Q: The target is a cytotoxic translational repressor of a toxin-antitoxin stability system from Methanomicrobiales, possibly a single domain of it. What chemical problem does the site pose?

A: It spans helices and strands, mixing hydrophobic side chains with charged ones. A binder has to cover the greasy parts without burying polar groups that then lack partners. All structures and outcomes here are computed, with no measurement behind them.

Q: The target sequence is: MPYTVIWTEKALKNLKKLPRETAARIVAAVERTRANPLDHLHPLRGSPYFKLRVGNYRVILDLRKKAMIVYVIKVGKRENVYDRI

The starting binder, a nanobody, is: QVQLQESGGGLVQAGGSLRLSCAASGTTSRILFWGWYRQAPGKEREFVATILIGDLTVYADSVKGRFTISRDNAKNTVYLQMNSLKPEDTAVYYCAVQLLSDPARAYWGQGTQVTVSS

Predicted structure:
């Protein structure tokens, strides 16, 4: 059973600020992880969160294995996405 | 109770077209996300298309240029127009939604069968 993807309001606001093509690539990348999230996601050191790389962007995710849910927490450029985690 | 009802599936020859519908009932909430997913026998459920609030549309590479997602807010309904269908498109198609009123949860329909014969 693939994971359910839930977009937080913060992540949706982050997407709205991006060019349409970039936002679409990020959403597609997140959707490709649902079958096997651990194959695509890398742990974020010092945090319970994971990251997914999409070009110069990073997606911060909370993986809930028991519930089979992936929460998309934040989207941003690699140089500032980790601020205020 | 939030309910999603898919319709419009059926048997079609390769090269043909189908239009799927998914109507949401039991809620007055704004919908943040509509998605279409599909599952072929013996395979995992896979992403097909999504339309997010603000009308951002995203497609799986395998359906780009052939499928179009759209919505009608007055009818609380999402559509998937499927053109140039291939046998590989044969699957049960599911819709899913994320509501503003319940953002930590996704709701799923029961699915509609699409069969594409060669």
């Amino acid at each position: 059973m693939p994971y359910t993807v839930i977009w937080t309001e913060k992540a949706l606001k982050n997407l709205k600020k991006l060019p349409r093509e970039t936002a679409a690539r990020i959403v597609a990348a997140v959707e490709r992880t649902r079958a096997n999230p651990l194959d695509h996601l890398h742990p974020l050191r010092g945090s319970p969160y994971f990251k997914l790389r999409v070009g110069n962007y990073r997606v911060i995710l909370d993986l809930r294995k028991k519930a089979m849910i992936v929460y998309v927490i934040k989207v941003g450029k690699r140089e500032n996405v980790y601020d205020r985690i | 109770q939030v309910q999603l009802q898919e319709s419009g599936g059926g048997l079609v020859q390769a090269g043909g077209s189908l239009r799927l519908s998914c109507a949401a009932s039991g809620t007055t909430s704004r919908i943040l996300f509509w998605g279409w997913y599909r599952q072929a026998p013996g395979k995992e459920r896979e992403f097909v298309a999504t339309i997010l609030i603000g009308d951002l549309t995203v497609y799986a590479d395998s359906v780009k240029g052939r499928f179009t997602i759209s919505r009608d807010n007055a009818k609380n309904t999402v559509y998937l127009q499927m053109n140039s269908l291939k046998p590989e498109d044969t699957a049960v198609y599911y819709c899913a939604v994320q509501l503003l009123s319940d953002p930590a949860r996704a709701y799923w329909g029961q699915g509609t069968q699409v069969t594409v014969s060669s």

With each chain numbered sequentially rather than by an antibody scheme, how do they meet?

A: The binder's CDR2 lies against a target helix: L52 on V27, L56 on A23, and V58 on A24, V27 and A28, while D55 makes a backbone hydrogen bond to R20. In CDR1, L32 touches the target's L12 and F33 its W7. Q98 in CDR3 rests on the target's I6 and hydrogen-bonds to the backbone of W7. From the framework, Y37 packs against and hydrogen-bonds to the target's E31 and R34, F47 meets E31, and R45 meets P2. Each trial changes the binder and is compared with the parent, the best design so far.

Q: What does A106V in CDR3 do?

A: It comes out ahead in the prediction and becomes the parent. Alanine only grazes T4 and I6 on a target strand, whereas valine packs against T4. Its extra methyl groups probably fill space that alanine leaves open. Elsewhere, the binder's I53 gains contact with the target's L12.

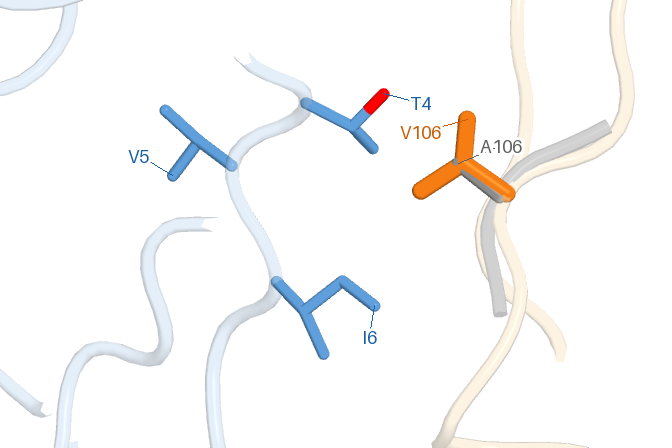
A106V near target T4, V5 and I6, with the old side chain gray, the new one orange and target residues blue. The close-ups each come from a single predicted structure, whose polar contacts are dashed; a bond that most other predictions lack is treated as absent in the text.

Q: And A104P, in the same loop?

A: The modelled interface improves, so the proline is kept. Alanine brushes the target's I6 and Y71, while the proline ring settles onto I6 and may also stiffen the loop. Contacts shift in CDR2 as well: L56 picks up the target's R20, while L52 loses W7 and I53 loses L12. The gain may therefore not be purely local.

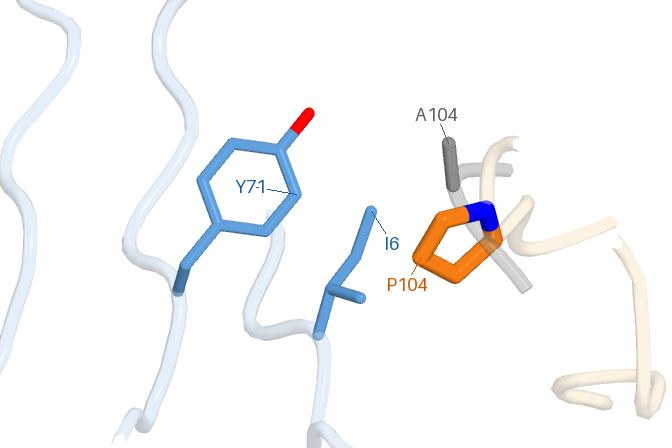
A104P with target I6 and Y71.

Q: How does D55E in CDR2 fare?

A: The prediction is essentially unchanged, and the parent stays. Aspartate has the backbone hydrogen bond to the target's R20, whereas the longer glutamate keeps no steady contact. That this costs nothing evident suggests the bond is dispensable, though the contacts do not show why.

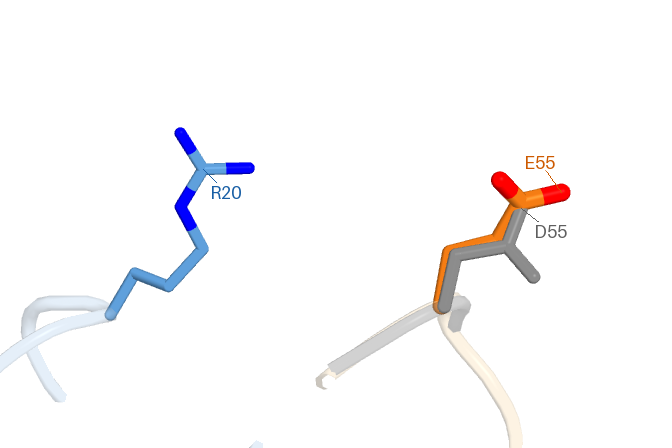
D55E with target R20.

Q: What about T57V, two positions along?

A: It comes out level with the parent and is not adopted. Threonine skims the target's R20 and A24, and valine skims only A24, while the neighboring binder residue L56 loses its packing on R20. Position 57 seems too peripheral for swapping a hydroxyl for a methyl to matter much.

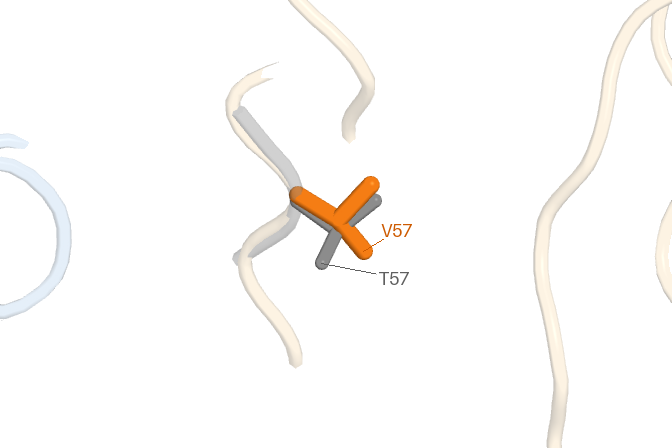
T57V, with no target residue near enough to be drawn.

Q: What happens with L32R in CDR1?

A: It is predicted to impair binding, so leucine stays. Both side chains pack on the target's L12, and the contacts alone do not explain the difference. Arginine may bring a charge that is costly to strip of water beside a hydrophobic partner.

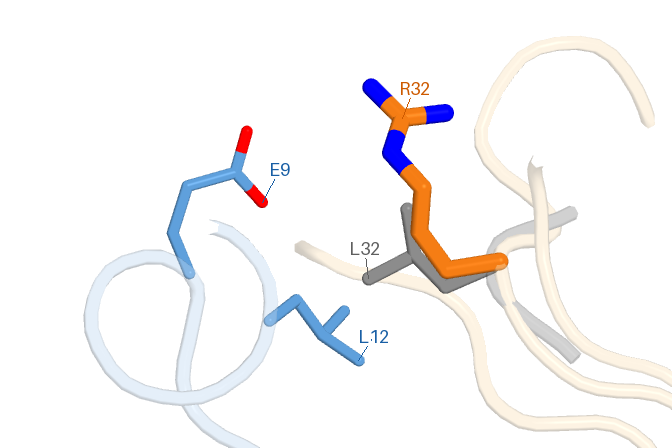
L32R with target E9 and L12.

Q: How does L56Q in CDR2 turn out?

A: It is a large predicted loss. The parent's leucine lies across the target's R20, A23 and A24. With glutamine, the complex has no reliable modelled arrangement, so new contacts cannot be described. A polar amide is plausibly a poor cover for a patch made of alanine methyls and the hydrocarbon stem of an arginine.

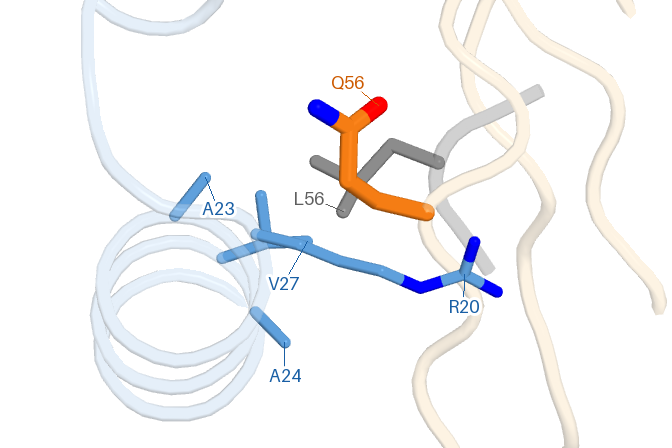
L56Q with target R20, A23, A24 and V27.

Q: And L56T at the same position?

A: This falls far behind in the prediction, and leucine remains. Threonine hardly reaches the target's R20, A23 and A24. Farther off, the binder's Y37 loses its packing on E31 and its E44 gains contact with P2, suggesting that the whole binder shifts. Together with glutamine, this points to a need for both reach and nonpolar character.

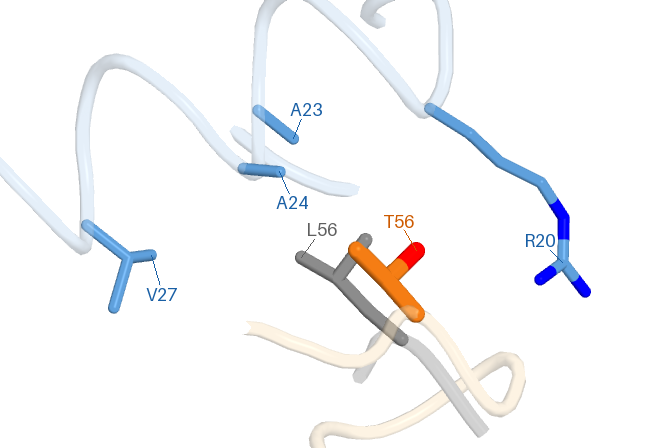
L56T with target R20, A23, A24 and V27.

Q: Back in CDR3, what does V106I give?

A: The modelled interface deteriorates, so valine is retained. Isoleucine packs on the target's T4 just as valine does, with no new partner for its extra carbon. Since alanine also trails valine, the likely explanation is a close size preference, although the contacts show no specific clash.

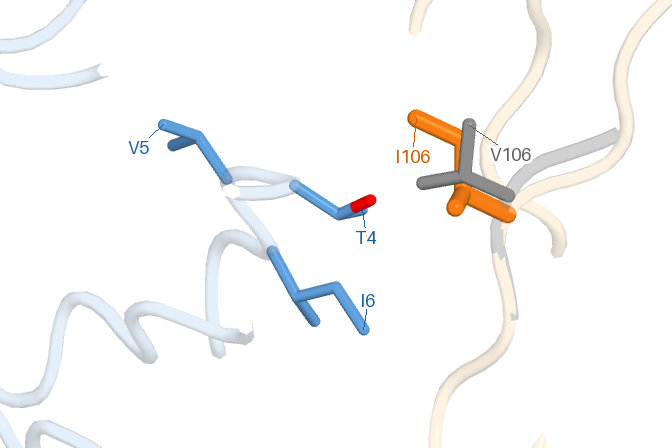
V106I with target T4, V5 and I6.

Q: What is the result of Q98L, also in CDR3?

A: It is predicted to impair binding severely and is dropped. Glutamine both packs on the target's I6 and hydrogen-bonds to the backbone of W7. The leucine variant yields no trustworthy placement on the target. Leucine's side chain cannot hydrogen-bond, so it may leave a backbone group on that strand covered but without a partner.

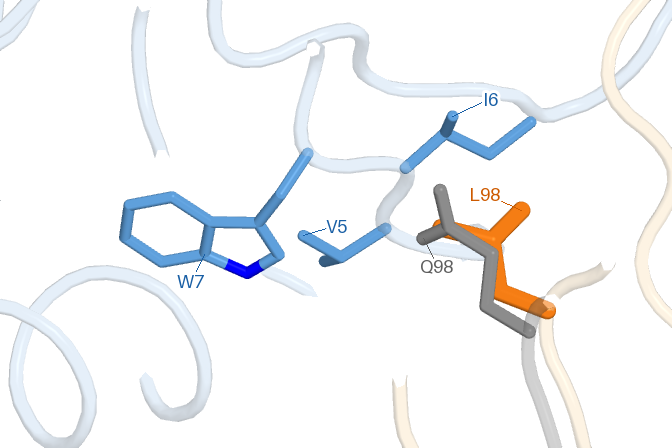
Q98L with target V5, I6 and W7.

Q: How about V58Y in CDR2?

A: The prediction shows a large loss, and valine stays. Valine nestles among the target's A24, V27 and A28, whereas tyrosine lies on A23 and A24, giving up V27 and A28. Alanines leave a shallow surface on a helix, and the ring is probably too bulky to sit where valine does.

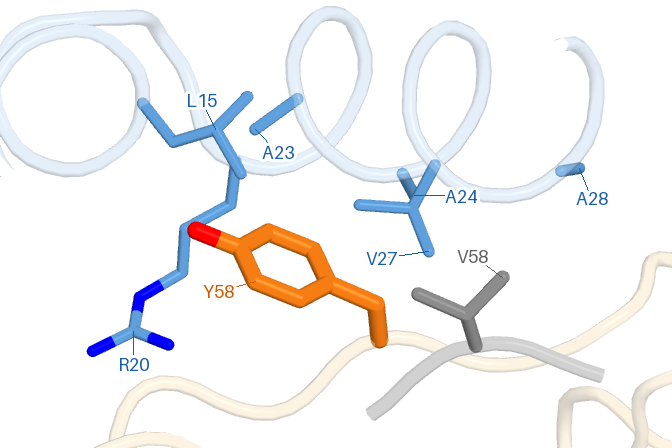
V58Y with target L15, R20, A23, A24, V27 and A28.

Q: What does L100F do in CDR3?

A: It makes no appreciable difference to the prediction, so the parent stands. Leucine and phenylalanine both lean on the target's E9. A charged helix residue presumably offers little nonpolar surface for the larger ring to exploit.

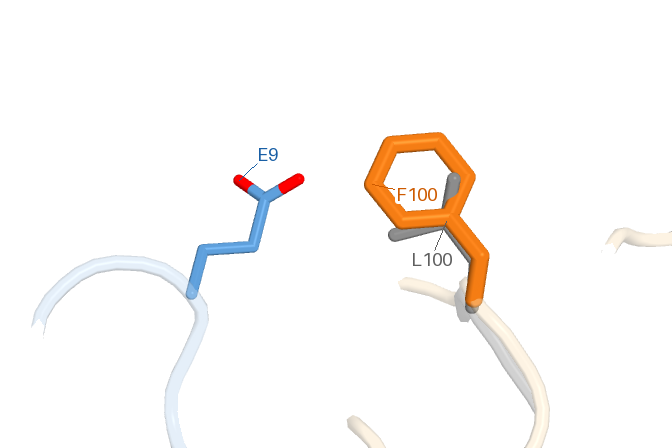
L100F with target E9.

Q: And P104F, further along that loop?

A: It comes out behind in the prediction, leaving proline in place. Phenylalanine packs on the target's Y71 but gives up proline's contact with I6. Both alanine and phenylalanine trail proline and neither packs well on I6, so that contact, the ring's restraint on the backbone, or both may be what counts.

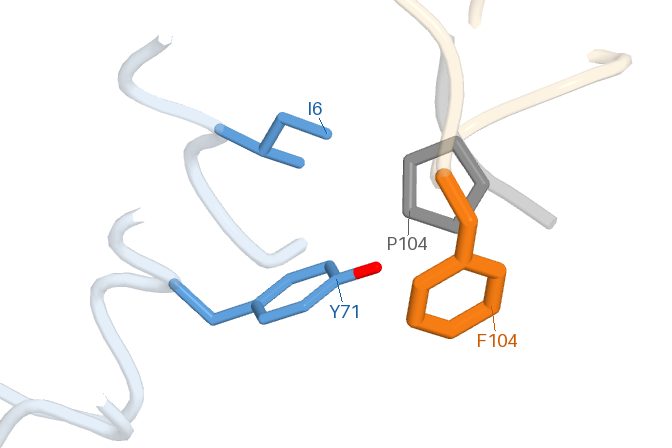
P104F with target I6 and Y71.

Q: Where does Q98I land?

A: Far behind the parent in the prediction, so glutamine is kept. As with leucine, the position of the binder becomes too uncertain to read contacts from. Two differently shaped hydrophobic residues share this outcome, which supports the inference that glutamine's bond to the target's W7 backbone matters beyond its packing on I6.

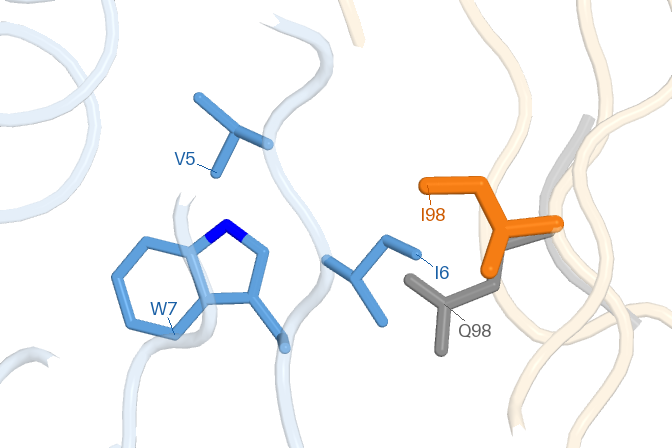
Q98I with target V5, I6 and W7.

Q: What comes of F33I in CDR1?

A: A predicted gain, and this design becomes the parent. Isoleucine packs on the target's W7, as phenylalanine does, so the partner's identity does not explain it. A smaller, branched side chain may simply fit more comfortably beside the large tryptophan ring.

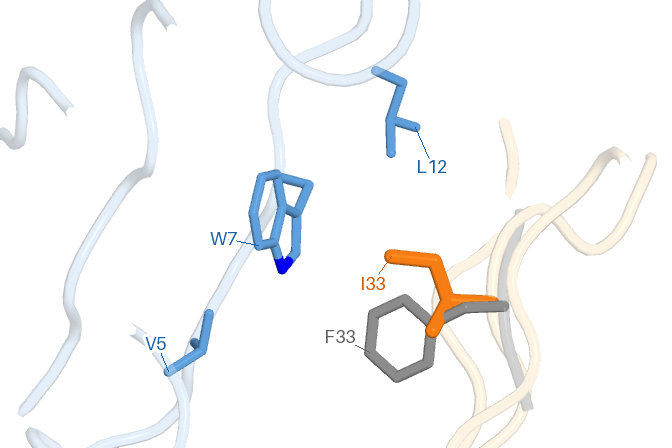
F33I with target V5, W7 and L12.

Q: What does I53D in CDR2 bring?

A: The predicted outcome is a tie, and isoleucine stays. It only brushes the target's K16, whereas aspartate forms a salt bridge with that lysine. However, the binder's R30 also ends up close to K16, placing two positive charges together. That repulsion may offset the bridge, and salt bridges exposed to water often contribute little anyway.

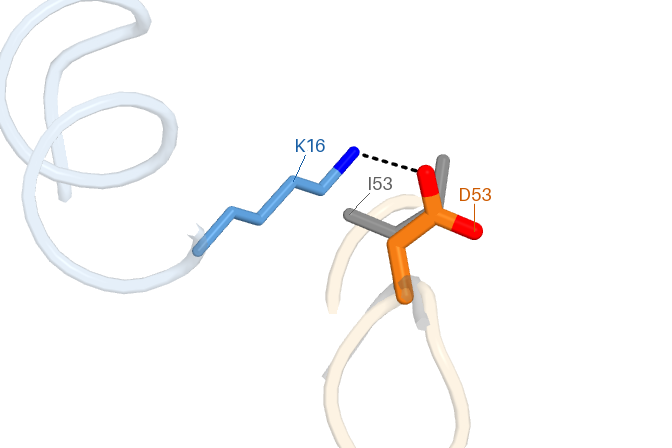
I53D with target K16.

Q: How does L56R compare with the parent?

A: It is a predicted loss, so leucine is retained. Arginine hydrogen-bonds to the backbones of the target's L15, K16 and L18 and packs on K16 and R20. But it abandons leucine's contacts with A23 and A24 and puts its charge near R20, while the binder's L52 loses V27. The new bonds apparently cannot repay those costs. As with glutamine and threonine, a polar replacement seems a poor match for leucine's patch.

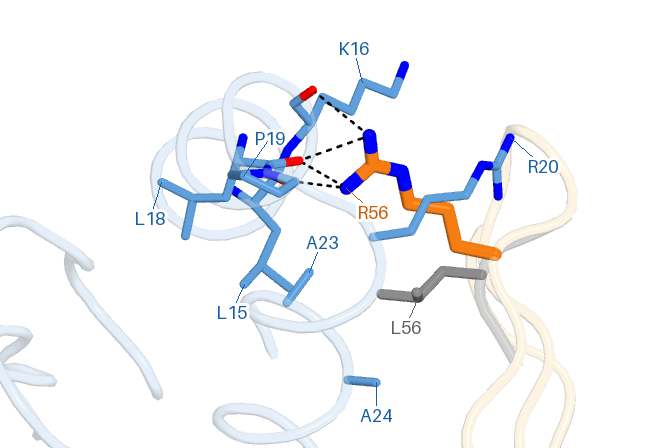
L56R with target L15, K16, L18, P19, R20, A23 and A24.

Q: What about I33T in CDR1?

A: The modelled interface holds steady, and the parent keeps isoleucine. Threonine makes only glancing contact with the target's W7, so tight packing there seems unnecessary. Both residues are compact and branch close to the backbone, which suggests that isoleucine's advantage over phenylalanine comes from shape or reduced bulk.

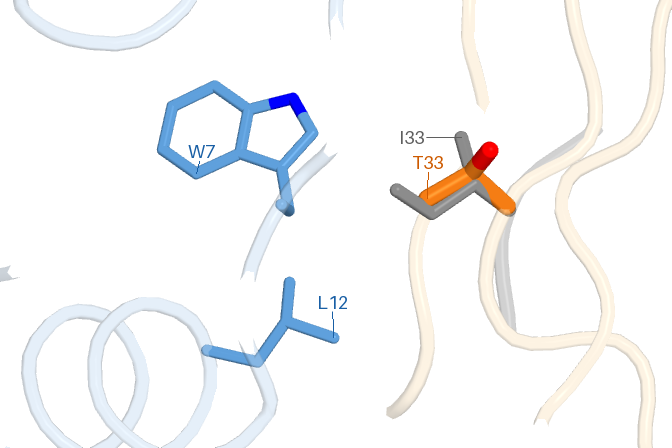
I33T with target W7 and L12.

Q: And L100G in CDR3?

A: There is neither a predicted gain nor a loss, and leucine stays. Glycine has no side chain and scarcely meets the target's E9, on which leucine packs. With glycine, leucine and phenylalanine all about equal, this contact appears to contribute little.

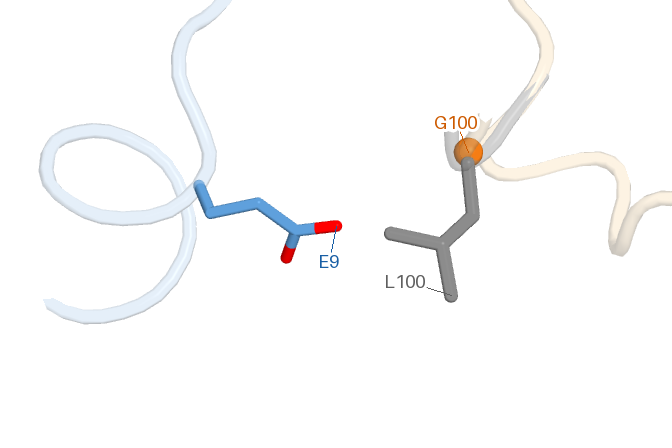
L100G with target E9.

Q: Which design is best overall?

A: The one carrying F33I+A104P+A106V, which comes out far ahead of the start in the prediction and has a confidently modelled interface. Its sequence is: QVQLQESGGGLVQAGGSLRLSCAASGTTSRILIWGWYRQAPGKEREFVATILIGDLTVYADSVKGRFTISRDNAKNTVYLQMNSLKPEDTAVYYCAVQLLSDPPRVYWGQGTQVTVSS

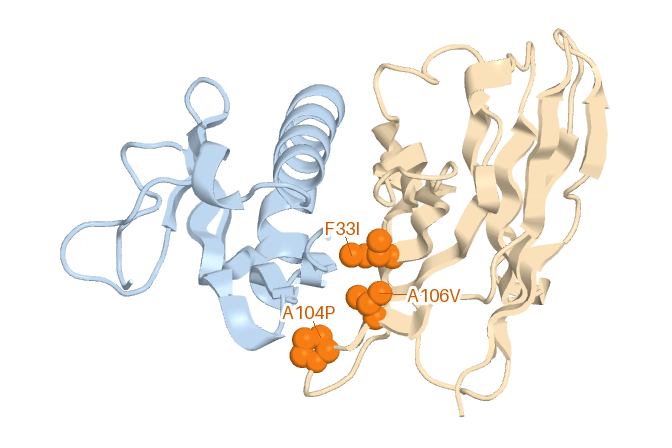
The whole final complex, with the target pale blue, the binder pale orange and the side chains that differ from the start as orange spheres.

Q: What does this target want from a binder?

A: Against the helix, the predictions favor well-fitted nonpolar side chains: the binder's L56 over the target's R20, A23 and A24, and the small V58 among A24, V27 and A28. Along the strand, they favor Q98 for its hydrogen bond to the target's W7 backbone, flanked by P104 on I6 and V106 on T4. In CDR1, they prefer leucine to arginine at 32, against the target's L12, and a compact branched residue at 33, beside W7. The binder's Y37, R45, F47 and L52 also make contact, but their preferences are untested. Positions 53, 55, 57 and 100 tolerate the changes tried.

The predictions argue against polar or charged residues at 56, purely hydrophobic ones at 98, aromatic bulk at 33, 58 and 104, and even one more carbon than valine at 106. In these models, an added hydrogen bond or salt bridge is no assurance of a gain, particularly when it displaces good packing or brings like charges together.